# Designing a minibinder for a Pseudonocardia biotin/lipoyl-binding carrier protein

Target sequence: MTTTVSALTPEPAGSTTTTDGEPTAATGPEEDLIRAEIPGTVLEVTVTVGDRVTAGGVVALLESMKMEIPVIAESAGTVTKVAVAEGWTVRMGDVVAASLPDGTPTEENTAHDPA

Starting binder: SPPPPPPVSVVLREIIRQLGRLPEALEAAKKAGDKEAVEEIERQLEELKKDNRKEYEEFKRNS

Structure prediction before any mutation:
């Protein structure tokens, strides 16, 4: 019976009711929401679901205050959702994308072969 | 003994966060009729716009 304790519950869908009051903007284990920090108009969406992003990577460009404003991912990961499209208006705090973080801010498999 | 400067992406994101918050503060100051606060917030906003432009150009070169 205990043989299933570690294999069956590495965060599968089996026991999902551990949290209440969760906002529904992103759904999934430990997804990061990448939000607009400023209101504006979406000029360009620079990622697609399945794309990898780095910490500091751009997921979209907004226009605000006559400036081009990048929407920046905080952590490295894989894009799981794109919630906006070009020409859309967003408000501060609106979800632009979601990512599933890699669990490491810097990949150790990045070659240390920097000559 | 200041710490080393943060990455450009972190600096830029913080500038953008402040740019996003200042318009709300500006509207509150206007509603309150606080002309001195309005002027100060407008000064901060222009400074942050200049910083944003500079850091964004640096960000594009370094990313």
């Amino acid at each position: 019976m205990t043989t299933t304790v570690s294999a069956l519950t590495p965060e599968p869908a089996g026991s999902t009711t551990t949290t209440d009051g969760e906002p529904t903007a992103a759904t999934g284990p430990e997804e990061d929401l990448i939000r607009a920090e400023i209101p504006g108009t979406v000029l360009e969406v620079t990622v697609t679901v399945g794309d990898r992003v780095t910490a500091g990577g751009v997921v979209a460009l907004l226009e605000s205050m006559k400036m081009e404003i990048p929407v920046i991912a905080e952590s490295a990961g894989t894009v799981t959702k794109v919630a906006v499209a070009e020409g859309w208006t967003v408000r501060m705090g609106d979800v632009v994308a979601a990512s599933l973080p890699d669990g490491t801010p810097t990949e150790e498999n990045t070659a240390h072969d920097p000559a | 003994s200041p710490p080393p400067p943060p990455p450009v992406s972190v600096v830029l994101r913080e500038i953008i966060r402040q740019l996003g918050r200042l318009p709300e503060a500006l509207e509150a100051a206007k509603k309150a009729g606080d002309k001195e606060a309005v002027e100060e917030i407008e000064r901060q906003l222009e400074e942050l716009k200049k910083d944003n432009r500079k850091e964004y150009e640096e960000f594009k070169r370094n990313s």

All structures and binding outcomes here are computed predictions, not assay results.

## Mutant 1

Is p.Arg13Leu/p.Pro23Leu/p.Phe59Tyr worth pursuing for binding?

Result: Yes, it is predicted to bind better and becomes the parent sequence. Binder Leu13 packs against target Glu37 and Glu74 without arginine's salt bridges, while binder Arg17 now pairs with both. Binder Leu23 reaches beyond target Met65 to Ile38 and Pro39, and binder Tyr59 hydrogen-bonds to the target's Gly56 backbone. The added nonpolar contact and hydrogen bond may both help.

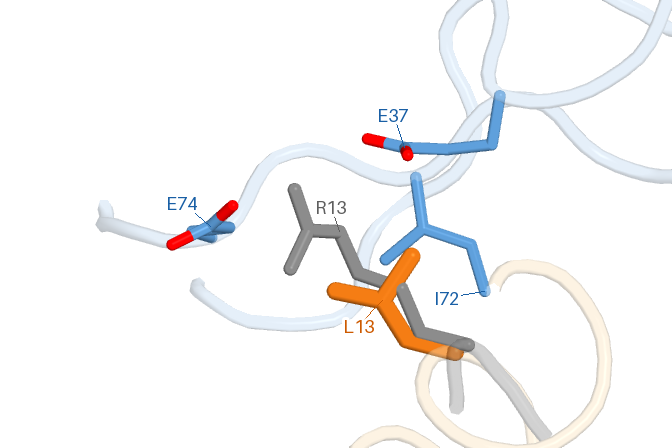
p.Arg13Leu beside target Glu37, Ile72 and Glu74, with the old side chain gray, the new orange and target residues blue. Dashes in these pictures mark polar contacts in a single prediction; a bond that most other predictions lack is treated as absent in the text.

## Mutant 2

Would p.Leu12Ile/p.Glu24Ala be a step backward?

Result: Yes, predicted binding worsens sharply. In the binder's first helix, position 12 nearly loses target Ile72, and position 24 nearly loses target Met92. Isoleucine branches closer to the backbone than leucine, which may spoil the fit.

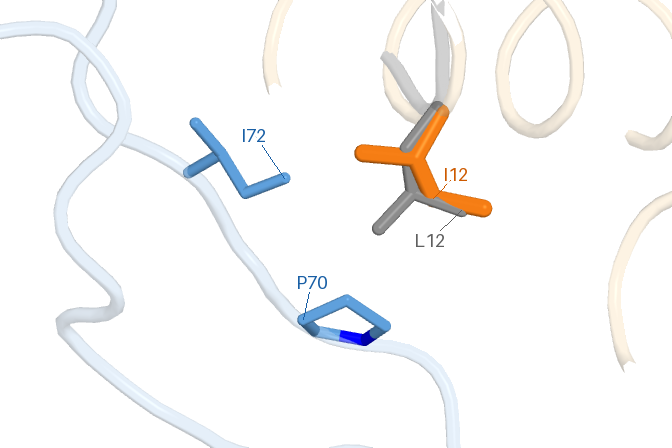
p.Leu12Ile beside target Pro70 and Ile72.

## Mutant 3

With p.Leu45Met/p.Tyr56Lys, does the binder hold the target any differently?

Result: Yes, its predicted hold is far weaker. In the binder's second helix, Met45 keeps leucine's contact with target Met65. Binder Lys56 hydrogen-bonds to the target's Glu68 backbone but lacks tyrosine's packing against Glu68 and Pro70, a plausible cost.

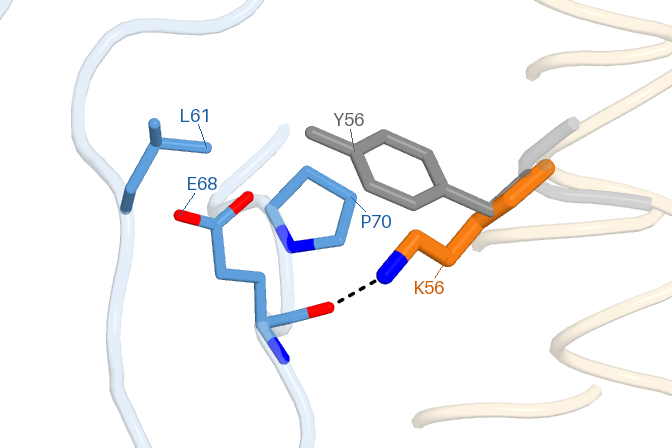
p.Tyr56Lys beside target Leu61, Glu68 and Pro70.

## Mutant 4

Is p.Leu12Phe worth pursuing?

Result: No, predicted binding is far worse. The ring rests on target Pro70 instead of Ile72, the binder shifts, and its Leu13 and Arg17 lose packing against target Glu74 and Glu37, respectively. Side-chain shape seems to matter here beyond hydrophobicity.

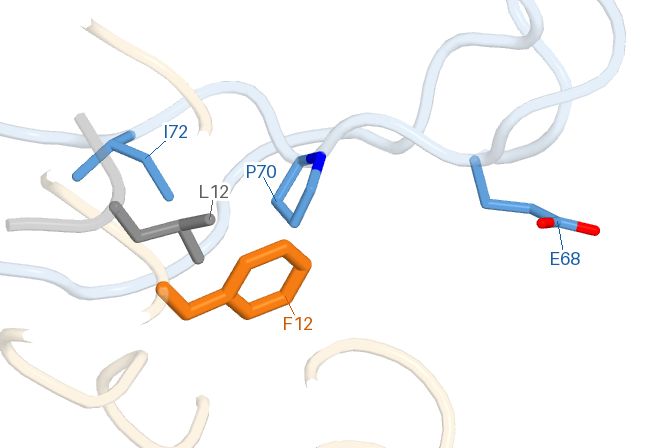
p.Leu12Phe beside target Glu68, Pro70 and Ile72.

## Mutant 5

Would p.Leu12Ile/p.Arg17Phe/p.Leu23Phe set the binder back?

Result: Yes, predicted binding falls steeply. Binder Ile12 leaves target Ile72, and uncharged binder Phe17 cannot form salt bridges with target Glu37 and Glu74. Binder Phe23 keeps target Pro39 but loses Ile38 and Met65. Any of these losses could contribute.

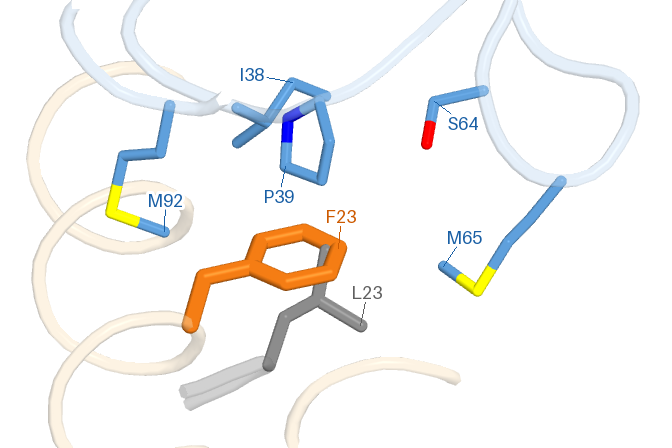
p.Leu23Phe beside target Ile38, Pro39, Ser64, Met65 and Met92.

## Mutant 6

Does p.Leu45His change the binder's hold?

Result: Yes, the modelled hold weakens greatly. Both side chains touch target Met65, so contacts do not explain the drop. A polar ring may suit that greasy neighbor poorly or disturb the binder's own packing.

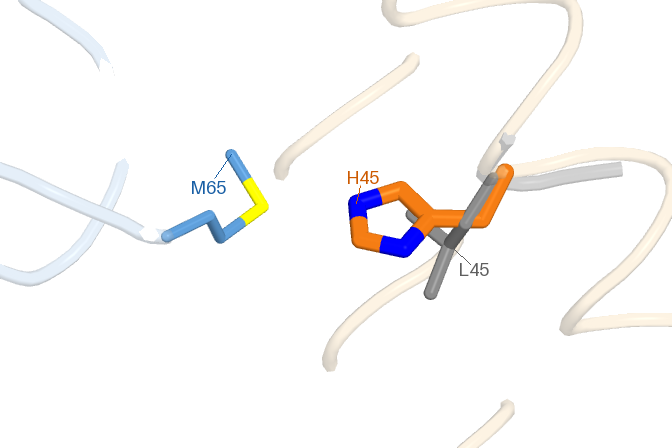
p.Leu45His beside target Met65.

## Mutant 7

Is p.Arg17Ala/p.Gly20Asn/p.Lys49Ser worth pursuing?

Result: No, it is predicted to bind far worse, and its placement is too uncertain to read contacts. The mutations remove the binder's charge at target Glu37 and Glu74, shorten the side chain lying against target Met65 and Met67, and enlarge a glycine that grazes target Glu37, Ile38 and Met92.

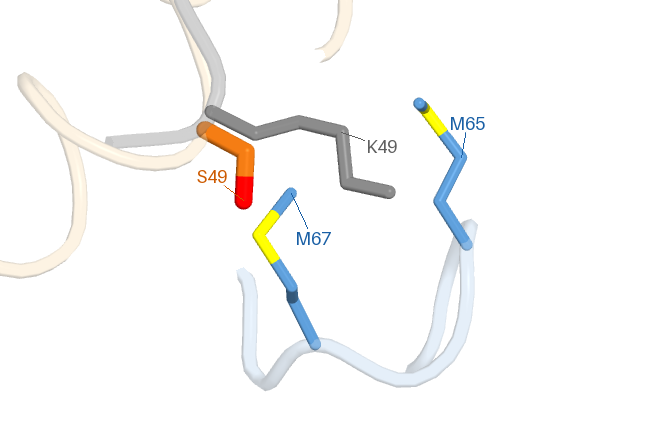
p.Lys49Ser beside target Met65 and Met67, with the mutant overlaid on the parent's pose.

## Mutant 8

Would p.Pro4Gly/p.Pro5Met be a step backward?

Result: No, it is a predicted step forward and becomes the parent sequence. Neither position in the binder's N-terminal loop touches the target consistently, before or after. Replacing prolines should loosen the loop, but contacts do not explain the gain.

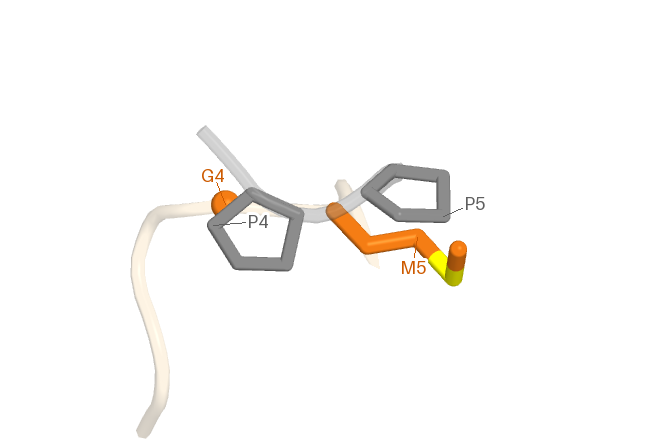
p.Pro4Gly/p.Pro5Met, with no target residue near enough to draw.

## Mutant 9

Does p.Arg17Lys/p.Lys49Met alter the binder's grip?

Result: Yes, the predicted grip weakens. Binder Lys17 pairs with target Glu74 but loses Glu37; arginine's broader charged group may span them better. Binder Met49 still contacts target Met65 and Met67, while binder Leu12 loses target Ile72.

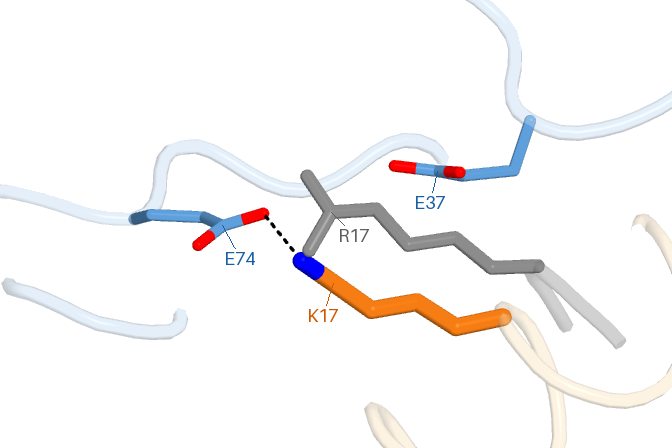
p.Arg17Lys beside target Glu37 and Glu74.

## Mutant 10

Is p.Ile16Val worth pursuing?

Result: No, predicted binding is much poorer. Binder Val16 keeps isoleucine's neighbors, target Glu37, Ile69 and Pro70, but binder Tyr56 loses its hydrogen bond to target Glu68. Isoleucine's exact shape may help seat both helices.

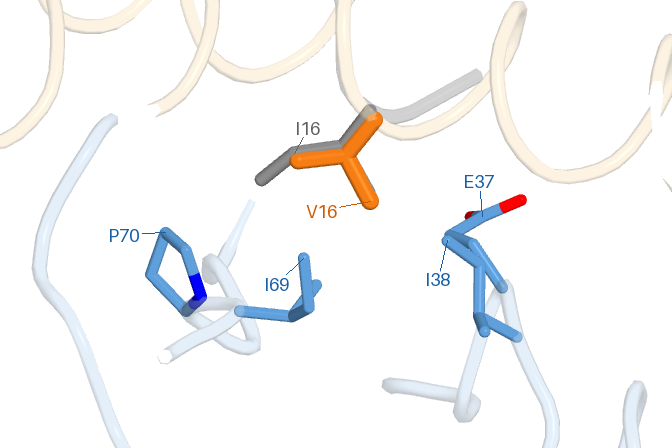
p.Ile16Val beside target Glu37, Ile38, Ile69 and Pro70, with the old binder overlaid on the new pose.

## Mutant 11

Would p.Leu23Pro/p.Tyr59Phe be a step backward?

Result: Yes, a large predicted one. Restoring these starting residues costs binder position 23 its contacts with target Ile38 and Pro39, and removes the hydroxyl that bonds to the target's Gly56 backbone. At least one of those features probably matters.

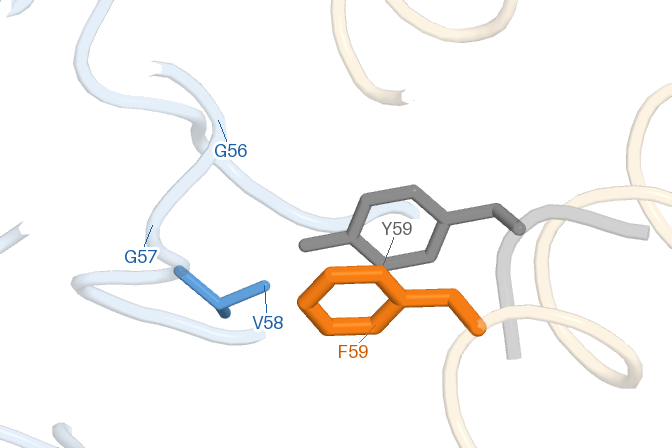
p.Tyr59Phe beside target Gly56, Gly57 and Val58.

## Mutant 12

With p.Glu24Lys/p.Lys49Ile, does the binder hold on differently?

Result: Yes, it is predicted to hold far less well. Binder Lys24 gains closer contact with target Met92, and binder Ile49 retains target Met65 and Met67. However, the pose moves, separating binder Leu12 and Leu13 from target Ile72 and Glu74, respectively, which may explain the loss.

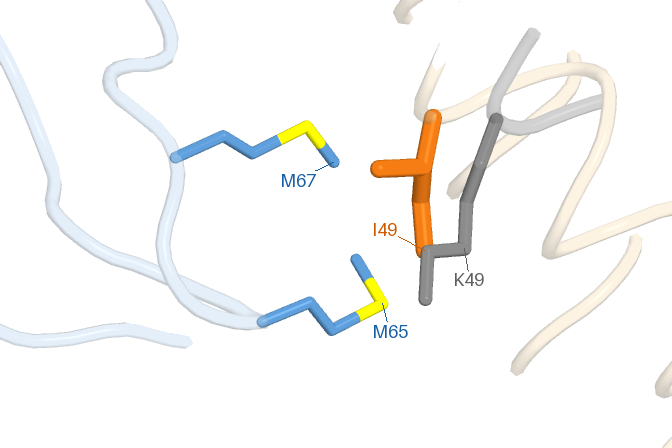
p.Lys49Ile beside target Met65 and Met67.

## Mutant 13

Is p.Tyr56Arg/p.Tyr59Trp worth pursuing?

Result: No, computed binding is far worse. Binder Arg56 forms a salt bridge and a backbone hydrogen bond with target Glu68, but loses tyrosine's packing there and on Pro70. Binder Trp59 keeps target Val58 without bonding to Gly56. The new charge pair apparently cannot compensate.

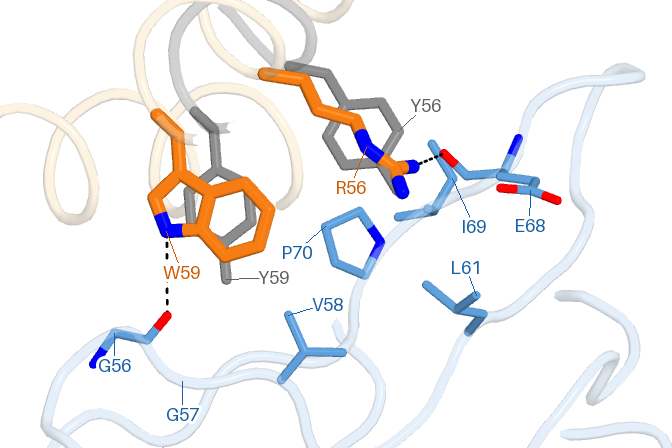
p.Tyr56Arg/p.Tyr59Trp beside target Gly56, Val58, Glu68 and Pro70.

## Mutant 14

Would p.Ser9Ala set the binder back?

Result: No, predicted binding improves, and this becomes the parent sequence. Where binder Ser9 packed against target Gly56, alanine only brushes Gly56 and Ile72. Binder Met5 now settles against target Ala55, Gly56 and Glu74. Removing the hydroxyl may make room for this, and alanine also favors helices.

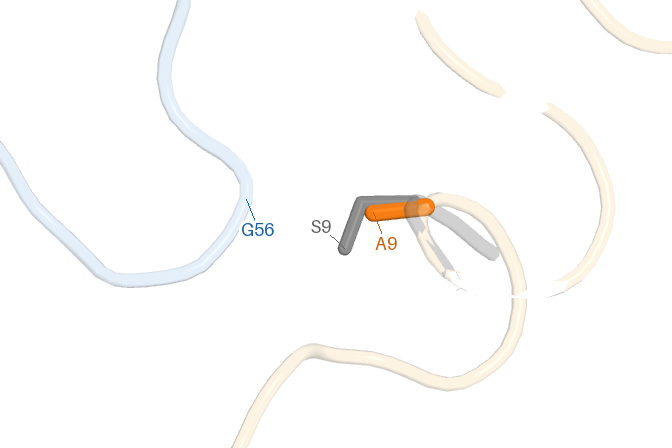
p.Ser9Ala beside target Gly56.

## Mutant 15

Does p.Leu12Val/p.Ile16Phe/p.Tyr59Val change the binder's hold?

Result: Yes, the predicted hold weakens markedly. Binder positions 12 and 16 keep their partners, but Val59 loses target Gly56 and Val58. Binder Leu23 also leaves target Ile38, and binder Tyr56 loses its bond to target Glu68. Altered side-chain sizes may unsettle the wider fit.

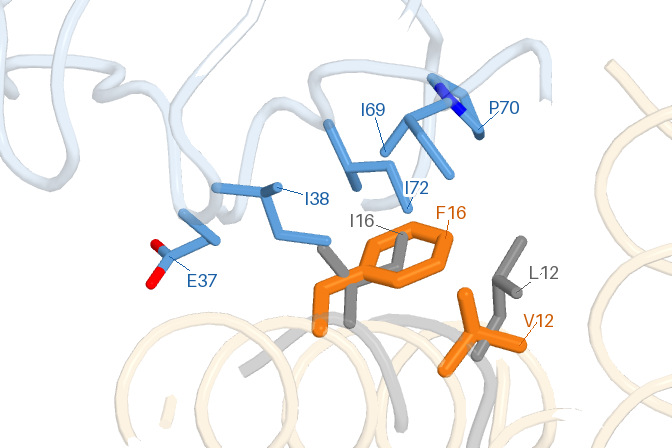
p.Ile16Phe/p.Leu12Val beside target Glu37, Ile38, Ile69, Pro70 and Ile72.

## Mutant 16

Is p.Ile16Pro/p.Arg17Leu worth pursuing?

Result: No, it is expected to bind far worse. Binder Pro16 loses target Pro70 and may distort the first helix, since proline lacks a backbone amide hydrogen. Binder Leu17 touches target Glu37 but cannot pair with its charge or Glu74's.

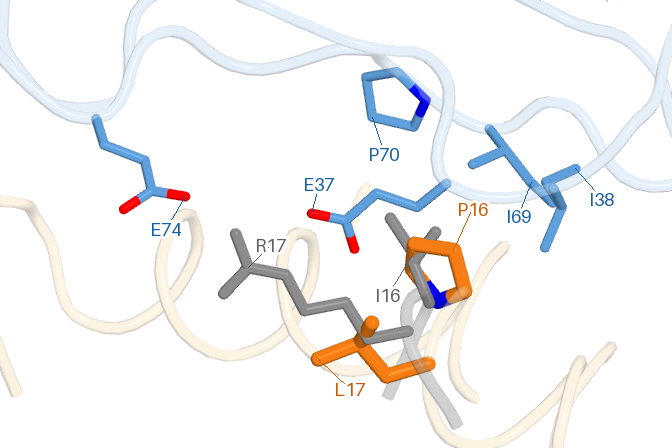
p.Ile16Pro/p.Arg17Leu beside target Glu37, Ile38, Ile69, Pro70 and Glu74.

## Mutant 17

Would p.Leu19Tyr/p.Leu45Tyr be a step backward?

Result: Yes, predicted binding worsens greatly. Binder position 19 trades target Ile38 and Met65 for Met67 and Ile69. Binder Tyr45 presses closer to target Met65, while binder Lys49 loses that contact. The rings may crowd this patch.

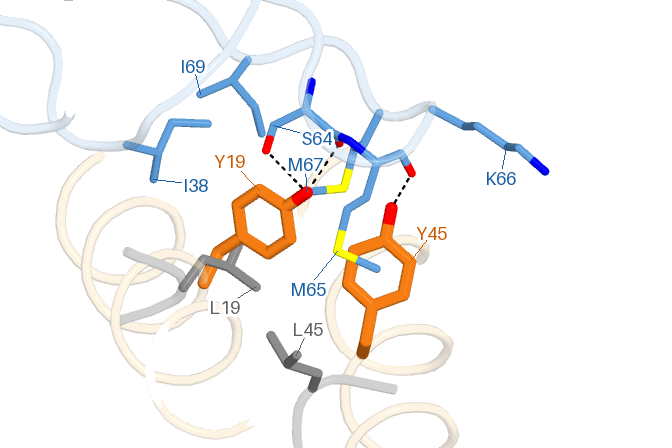
p.Leu19Tyr/p.Leu45Tyr beside target Ile38, Met65, Met67 and Ile69.

## Mutant 18

With p.Glu24Thr, does the binder hold on differently?

Result: Not really; predicted binding is about the same, and the parent sequence stays. The shorter side chain hardly reaches target Met92, suggesting that this contact is dispensable and that p.Leu12Ile is the likelier problem in mutant 2.

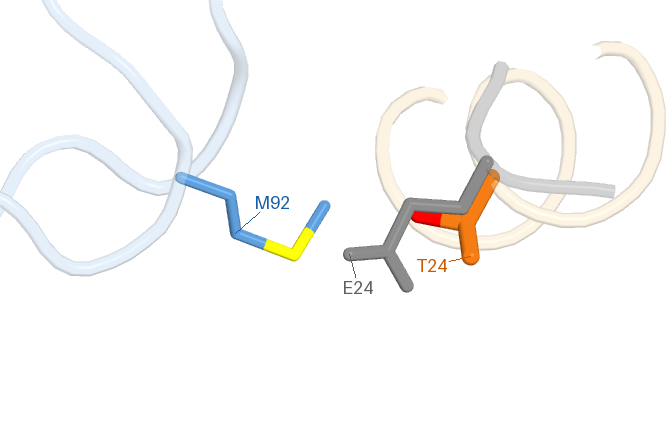
p.Glu24Thr beside target Met92.

## What the target wants

Mutant 14 is the best design, with a confidently modelled interface and far better predicted binding than the start. It carries p.Pro4Gly/p.Pro5Met/p.Ser9Ala/p.Arg13Leu/p.Pro23Leu/p.Phe59Tyr.

Final binder: SPPGMPPVAVVLLEIIRQLGRLLEALEAAKKAGDKEAVEEIERQLEELKKDNRKEYEEYKRNS

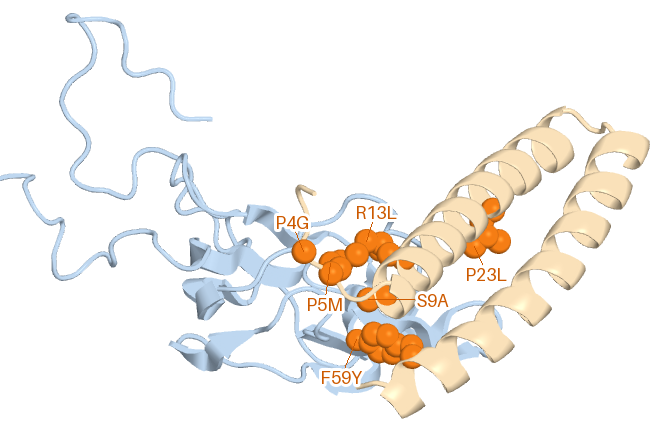
The final complex, with the target pale blue, the binder pale orange and side chains differing from the start as orange spheres.

The predictions favor closely fitted aliphatic side chains along the binder's first helix: Leu12 on target Ile72, Ile16 on target Ile38, Ile69 and Pro70, and Leu19 and Leu23 around target Ile38 and Met65. Target Glu37 and Glu74 suit binder Arg17, with Leu13 alongside. A small Ala9 is favored, with binder Met5 lying against target Ala55, Gly56 and Glu74.

On the second helix, the predictions favor Leu45 and Lys49 near target Met65, Tyr56 at target Glu68 and Pro70, and Tyr59 bonding to the target's Gly56 backbone. Many of these preferences rest on combined mutations, so their individual weights are uncertain.

The clearest things to avoid are enlarging binder Leu12, shortening Ile16 and placing histidine at 45. Every mutant replacing binder Arg17, Tyr56 or Tyr59 also has poorer predicted binding, whereas position 24 tolerates threonine.